The target is a lipoyl-binding domain-containing protein from Planctomycetia.

Target sequence (its residues carry no prefix): MTSSAFYEVRIPDFEIPAARLFLTAWLSSSGTHVESDDPLCEICAGDIVIEIMAKRNGVFYHAAVDVDDELVTGTLIGKIELESQFKR

Starting antibody Fv (heavy chain H: and light chain L:, each numbered sequentially): VH: EVKLDETGGGLVQPGRPMKLSCVASGFTFSDYRMNWVRQSPEKGLEWVAQILKEFLGYETYYSDSVKGRFTISRDDSKSSVYLQMNNLRAEDMGIYYCTSTRFSTDYWGQGTLVTVSA VL: DVVMTQTPLSLPVSLGDQASISCRSSQSLLNRRIKTDVHWYLQKPGQSPKLLIYKTKDRASGVPDRFSGSGSGTDFTLKISRVEAEDLGVYFCSQILNHKETFGGGTKLEIK

Backbone model:
Amino acid sequence: MTSSAFYEVRIPDFEIPAARLFLTAWLSSSGTHVESDDPLCEICAGDIVIEIMAKRNGVFYHAAVDVDDELVTGTLIGKIELESQFKR
Amino acid sequence: EVKLDETGGGLVQPGRPMKLSCVASGFTFSDYRMNWVRQSPEKGLEWVAQILKEFLGYETYYSDSVKGRFTISRDDSKSSVYLQMNNLRAEDMGIYYCTSTRFSTDYWGQGTLVTVSA
Amino acid sequence: DVVMTQTPLSLPVSLGDQASISCRSSQSLLNRRIKTDVHWYLQKPGQSPKLLIYKTKDRASGVPDRFSGSGSGTDFTLKISRVEAEDLGVYFCSQILNHKETFGGGTKLEIK
């Protein structure tokens, strides 16, 4: 229980007034290894398309969010289980 | 020394249940996702089920071929993972491996044989 | 479901030869934008499979550098620059999509 280190991937405040946000695609599969700057998912805000990138290396797990679900600032879209320096 | 020790296999009639167990040692069991993978001459290697760590809510995933019939579970206090198999079919026959995964680390047991025969 | 197709089914070699094994994924038919990676395993006679390559090109701990992985999209390759006796066995590729792992049918590396 205490040995897990995770980075929470949450929808940031995009500062787009009145835009509704939707998850339009996953770009990284759940349970797979990702590296920093790997694209995780695609969000739309009206006509604007935004890719959410990984900020850390590790194993990416999807939250309970499906394609076409509406999102808000702070919505958890996934977690990255962080690597230790001794895992390589 | 890492060990994954599967038990519970044997002969079972179609439609009957069977429970597999796997006991782990030599690593911090609670840090690892656990899986069952089976191997048969006809179908090769097939992933069966996965259970995540406590911090990830012990979420479970199943192949479509077993969903609704099989249940994976774990008991971290006993360093053990289980596979409850209900309504067994001929296509479920094979060697069942317990596996553990953390990042680039991947451990496999020696397997336990499940034979489904009338 | 993803289908992983390996070729060849059997690969007879002499020790010291270069060997190349291919793996093709059907995953791109489902979502062309999903990042794809392949893992490689070696199953030696009488043993369970052991991880060799993960994330297409990264060697697992203790795997010698004569093993290399490459590929992207749907086509992936494992190469062995100089086959040694300890390399003999059956090689499997795999791909994970949303926790569900699919394995290739295997390639047996054996001496001529």

All structures and binding effects here are predicted by computation, not measured in a laboratory.

Problem: Does the variant with H:K53->I and L:N31->H gain or lose predicted affinity?

Solution: It gains a great deal, and becomes the running best. In CDR-H2, H:K53 forms a salt bridge with target E81, whereas H:I53 packs against F6, a natural partner for a hydrophobic side chain. Position L:31 makes no steady contact before or after. The new packing may explain the gain, but neither mutation is tested alone.

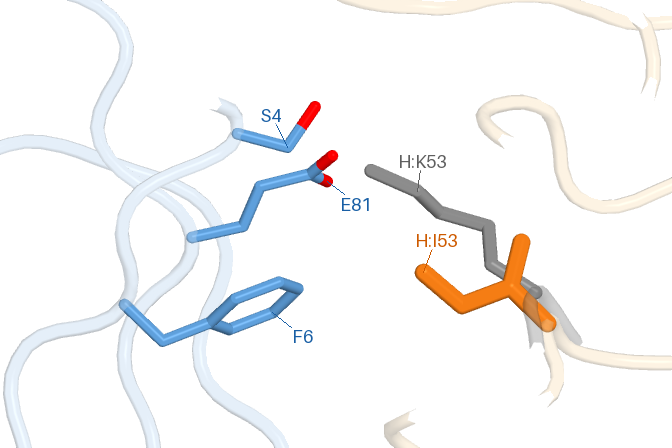
H:K53->I near target S4, F6 and E81, with the old side chain gray, the new one orange and target residues blue. Throughout, dashed lines are the polar contacts of just the one model drawn; the text follows the consensus of the predictions, so the two can differ.

Problem: Is binding lost with H:L56->M?

Solution: Yes, predicted binding declines sharply. H:L56 in CDR-H2 rests against target F6 and Y61, while the methionine variant yields no reliable bound structure. Branched leucine may fit these rings better than a longer, more flexible chain, though there are no new contacts to check this against.

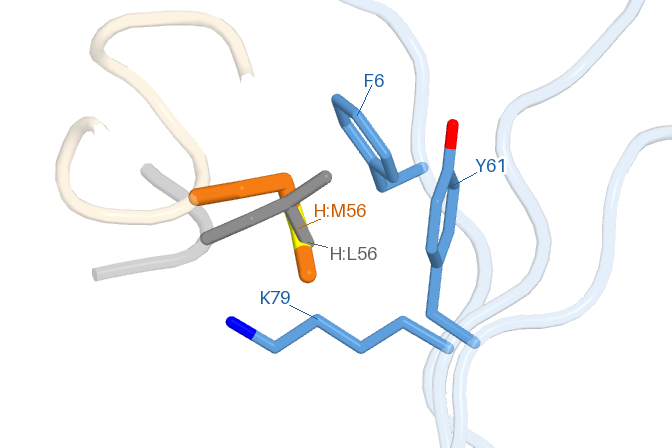
H:L56->M with target F6, Y61 and K79.

Problem: Is the H:F55->Q variant worth synthesizing if my goal is tighter binding?

Solution: Likely so; predicted binding improves, and this becomes the running best. H:F55 in CDR-H2 touches target F6 and K79, and glutamine keeps only F6, so a ring seems unnecessary here. The benefit may be indirect: in CDR-L1, L:R32 now meets A25, L:I34 meets S28, and L:K35 gains a backbone hydrogen bond with L27.

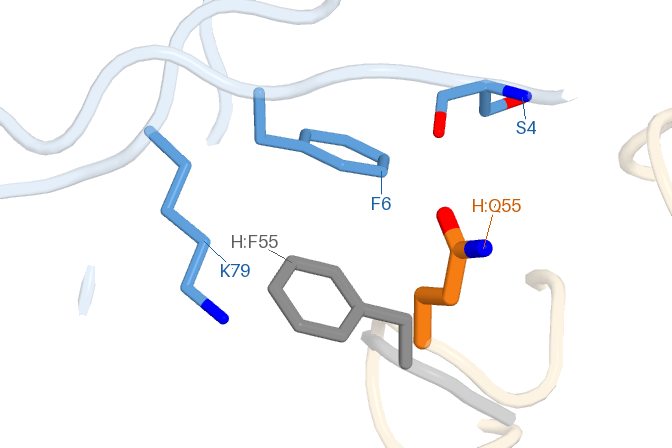
H:F55->Q with target S4, F6 and K79.

Problem: What verdict would you give H:L52->F, L:R32->S and L:I96->V together?

Solution: Unfavorable; predicted binding falls steeply. Position H:52 contacts target Y61 with either side chain. Serine at L:32 gives up A25 and a salt bridge with E42, and the shorter valine at L:96 in CDR-L3 only grazes T32, where isoleucine sits snugly. H:R33 also loses its hydrogen bond to the G31 backbone. No single mutation can be assigned the blame.

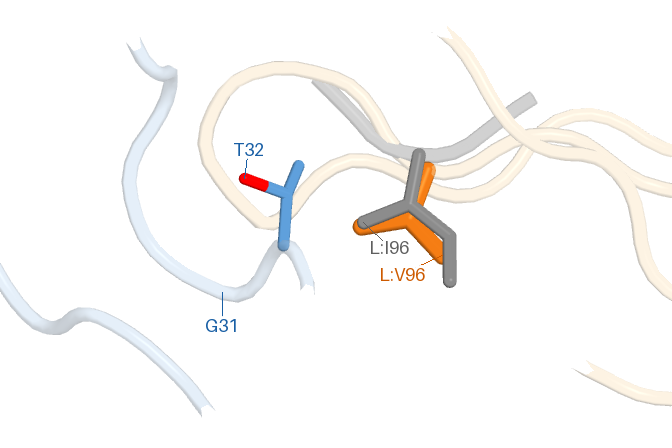
L:I96->V with target G31 and T32.

Problem: Could you let me know whether L:R33->K with L:A60->Q is likely to hurt the interaction?

Solution: No, it is predicted to stay about the same, and the running best stands. L:R33 in CDR-L1 has no steady contact, and lysine keeps its charge while just brushing target L27. Position L:60 in CDR-L2 stays out of contact, so little changes at either site.

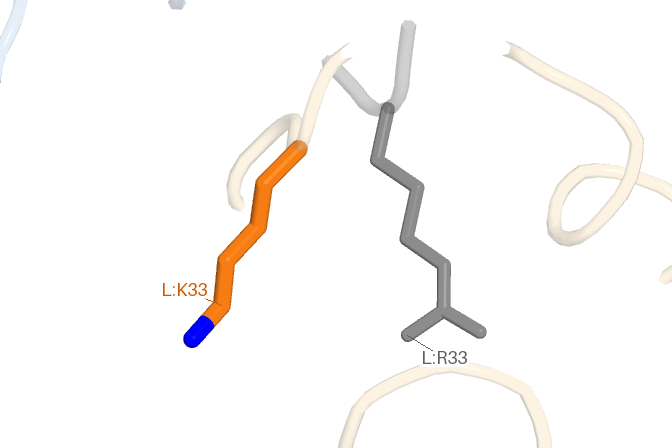
L:R33->K, with no target residue close enough to be drawn.

Problem: What's the binding verdict on H:Q55->Y, H:F103->M and L:K35->N?

Solution: Unfavorable: much weaker predicted binding, with a shifted pose. H:F103 in CDR-H3 covers target G58, V59, E81, L82, E83 and F86, of which methionine retains only G58, V59 and E83. Asparagine at L:35 trades a D38 salt bridge and backbone bonds with L27 and S29 for a hydrogen bond to E35. H:Y55 adds hydrogen bonds to E8 and K79, apparently too little to compensate.

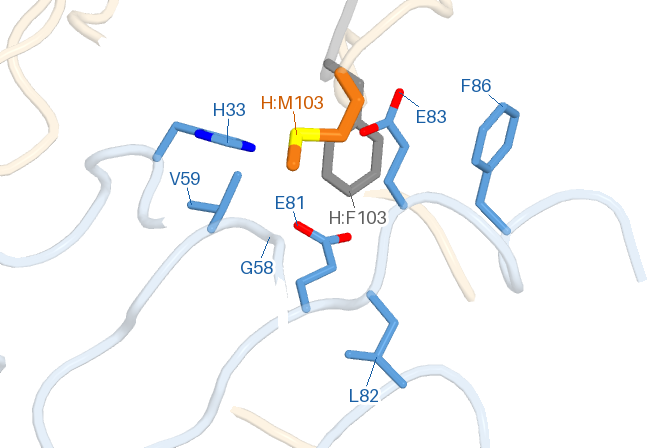
H:F103->M with target H33, G58, V59, E81, L82, E83 and F86.

Problem: Tell me whether the variant with H:F103->Y and L:D37->Y gains or loses affinity.

Solution: It is predicted to lose heavily, and no dependable pose emerges. In the running best, L:D37 in CDR-L1 lies against target T32 and hydrogen bonds to both the backbone and side chain of target H33. A bulky ring may not fit there, but H:F103's broad patch is altered too, so the cause is uncertain.

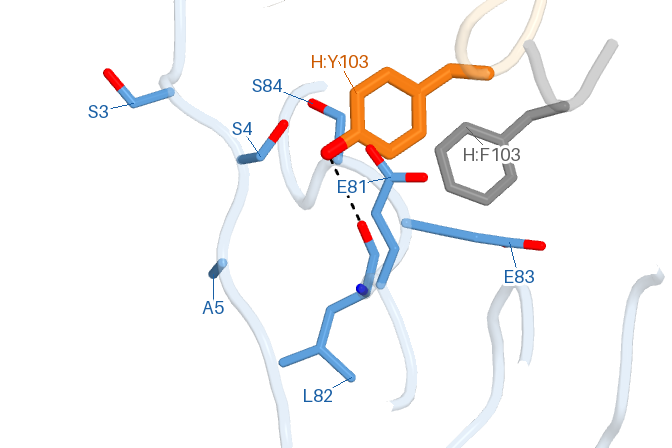
H:F103->Y with target S3, S4, A5, E81, L82, E83 and S84.

Problem: Is binding lost with H:F103->Y, L:D37->E and L:Y54->L?

Solution: Yes, predicted binding declines. Glutamate at L:37 preserves aspartate's contacts, but leucine at framework position L:54 loses tyrosine's packing on target H33. H:Y103 hydrogen bonds to target H33 and E83 while leaving V59, E81, L82 and F86. The new polar bonds may be a poor exchange for that lost packing.

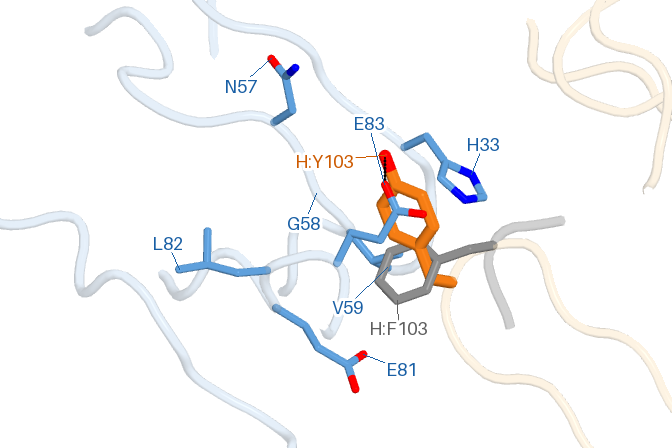
H:F103->Y with target H33, N57, G58, V59, E81, L82 and E83.

Problem: Is the variant with H:R33->Q, H:F103->W and L:L97->F worth synthesizing for tighter binding?

Solution: No, it is predicted to bind worse. In CDR-H1, H:Q33 bonds to target Y61 and E81 in place of arginine's bond to the G31 backbone. Tryptophan keeps most of the H:103 patch, exchanging F86 for target H33. L:F97 packs on S29, which leucine hardly reaches, but L:I34 loses S28 and S29. The larger rings may unsettle nearby loops, though their effects are not isolated.

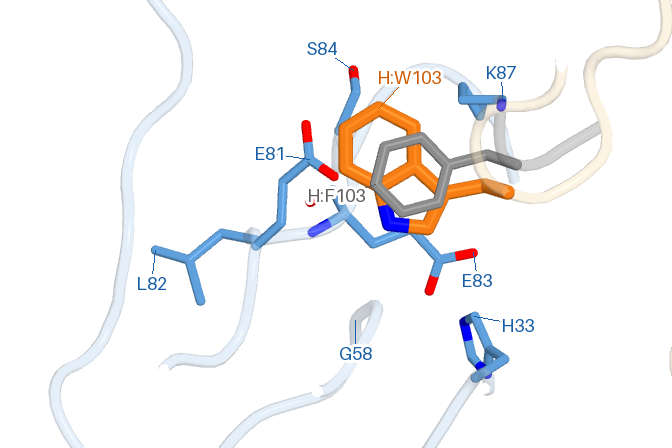
H:F103->W with target H33, G58, E81, L82, E83, S84 and K87.

Problem: What verdict would you give H:S104->R with L:R33->K?

Solution: Neutral; predicted binding is roughly flat, so neither is kept. H:S104 in CDR-H3 skims target F86, whereas arginine forms a salt bridge with E83. L:K33 gains L27 and a salt bridge with E42, but L:R32 loses its own bridge to E42 and its A25 contact. The gains and losses may simply cancel.

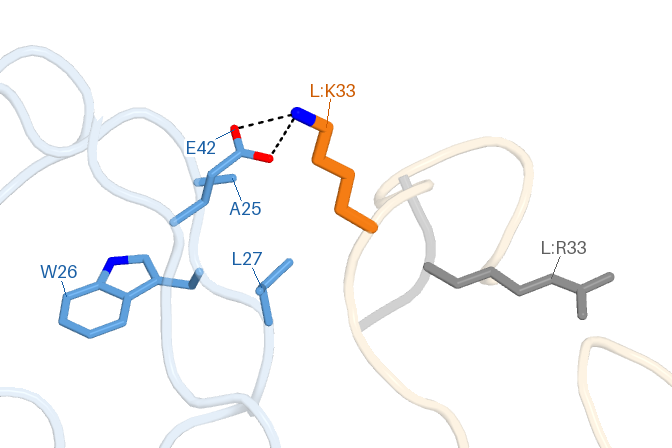
L:R33->K with target A25, W26, L27 and E42.

Problem: Are H:S104->V and L:N98->A likely to hurt the interaction?

Solution: Yes, the predicted harm is large, and the pose moves. L:N98 in CDR-L3 hydrogen bonds to target S29 and the S30 backbone. Alanine has no amide and keeps only the bond from its own backbone to S29. H:V104 makes no steady contact, while neighboring H:F103 slips off V59, E81 and E83. Either disruption could contribute.

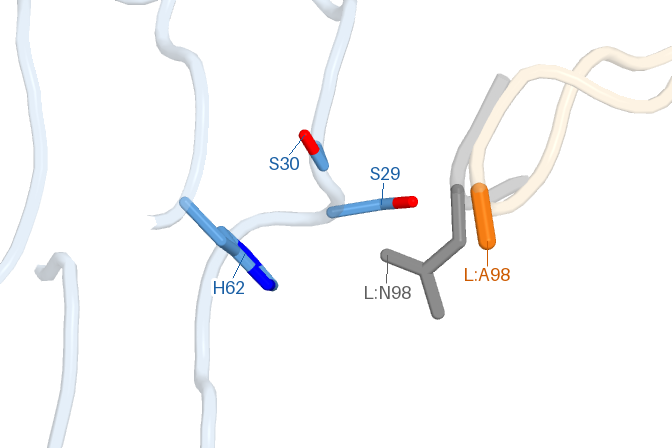
L:N98->A with target S29, S30 and H62.

Problem: What's the binding verdict on H:G57->S with L:N98->D?

Solution: Unfavorable: weaker predicted binding. Position H:57 in CDR-H2 has no steady contact either way. L:D98 still bonds to target S29 through its backbone and to S30, but lacks asparagine's other hydrogen bond to S29. A neutral amide may suit this serine loop better, or losing glycine may strain CDR-H2; the contacts do not settle it.

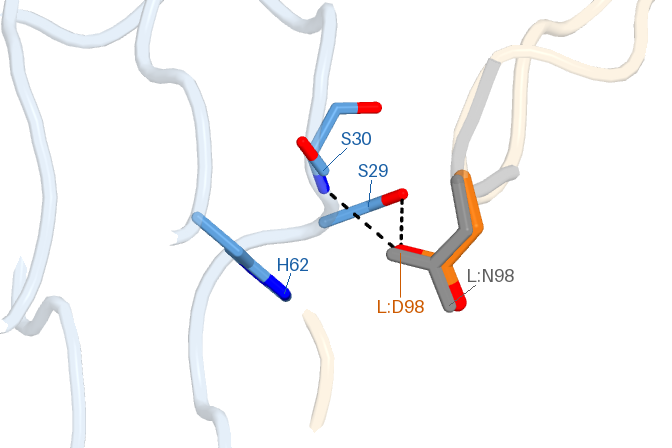
L:N98->D with target S29, S30 and H62.

Problem: Does the H:F103->R variant gain or lose affinity for the target?

Solution: It loses a great deal of predicted affinity. Arginine forms salt bridges with target E35 and E83 and touches target H33, but abandons G58, V59, E81, L82 and F86. Because this mutation comes alone, it is the clearest sign that the site prefers a hydrophobic ring to a positive charge, despite the surrounding glutamates.

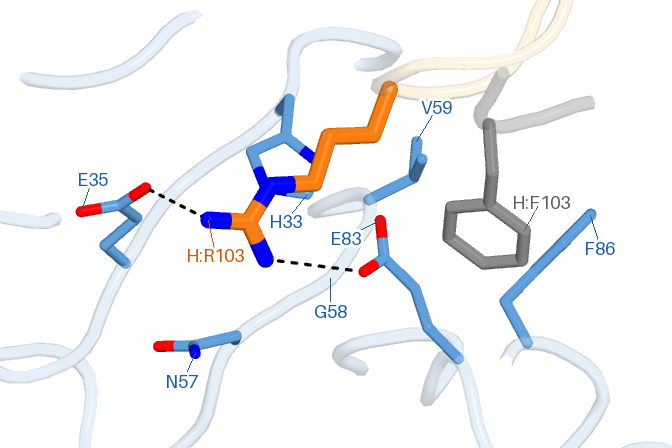
H:F103->R with target H33, E35, N57, G58, V59, E83 and F86.

Problem: Is binding lost with H:R33->H, L:R32->V and L:T36->I?

Solution: Yes, predicted binding drops sharply. Like glutamine earlier, histidine at H:33 bonds to target Y61 and E81 and misses the G31 backbone, perhaps for lack of reach. In CDR-L1, L:V32 gives up A25 and E42, and L:I36 loses threonine's light touch on S29 and T32. These effects cannot be separated.

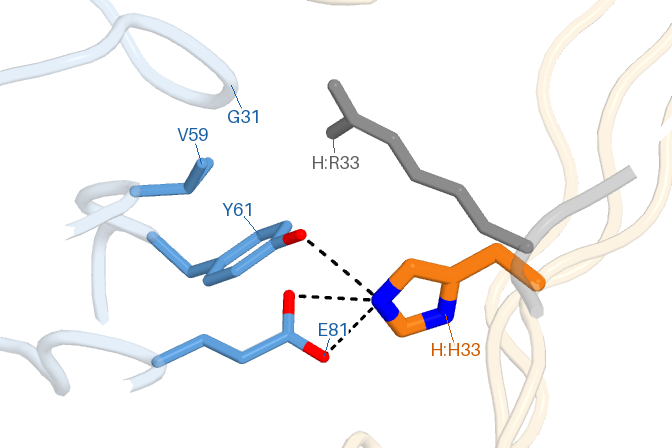
H:R33->H with target G31, V59, Y61 and E81.

Problem: Is the variant with H:T101->D, L:R32->S and L:A60->Q worth synthesizing for tighter binding?

Solution: Likely so; it is predicted to bind better and becomes the running best. Positions H:101 in CDR-H3 and L:60 make no steady contact before or after. Serine at L:32 again gives up target A25 and E42, but here L:R33 takes over the E42 salt bridge and packs on L27. L:K55 gains a hydrogen bond to target H33, while L:K35 loses its backbone bonds. These exchanges do not clearly explain the gain, and no mutation earns individual credit.

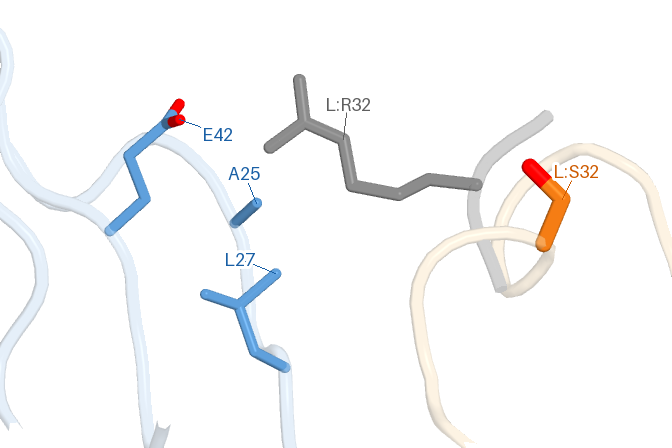
L:R32->S with target A25, L27 and E42.

This is the best design overall, with a confidently modelled interface and far better predicted binding than the start. It carries H:K53->I, H:F55->Q, H:T101->D, L:N31->H, L:R32->S and L:A60->Q.

Final sequence: VH: EVKLDETGGGLVQPGRPMKLSCVASGFTFSDYRMNWVRQSPEKGLEWVAQILIEQLGYETYYSDSVKGRFTISRDDSKSSVYLQMNNLRAEDMGIYYCTSDRFSTDYWGQGTLVTVSA VL: DVVMTQTPLSLPVSLGDQASISCRSSQSLLHSRIKTDVHWYLQKPGQSPKLLIYKTKDRQSGVPDRFSGSGSGTDFTLKISRVEAEDLGVYFCSQILNHKETFGGGTKLEIK

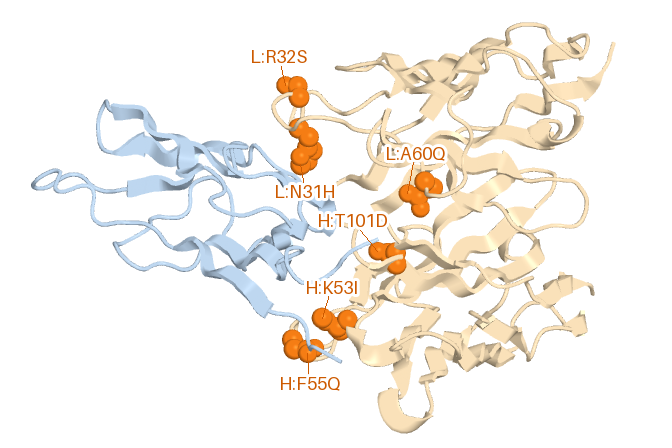
The whole final complex, with the target pale blue, the binder pale orange and side chains that differ from the start as orange spheres.

The predictions favor hydrophobic packing at two target patches. One is V59, L82 and F86, covered by phenylalanine at H:103 with H:R102 bridging to E81 alongside. The other is F6 and Y61, met by leucines at H:52 and H:56, with glutamine sufficing at H:55. Isoleucine at H:53 belongs to a large gain, although it is not among the final design's main contacts.

Along the target's W26 to H33 stretch, the predictions favor polar groups that can reach the backbone: L:N98 and L:H99 at S29 and S30, and H:R33 at G31. Isoleucines at L:34 and L:96 supply packing, while positive side chains at L:33 and L:55 pair with E42 and E35.

The clearest things to avoid are methionine at H:56 and arginine at H:103. Every other replacement of H:F103, H:R33 or L:N98 also fares worse, though always alongside other mutations. On this target, an extra salt bridge or hydrogen bond is not expected to pay if it costs well-fitted packing.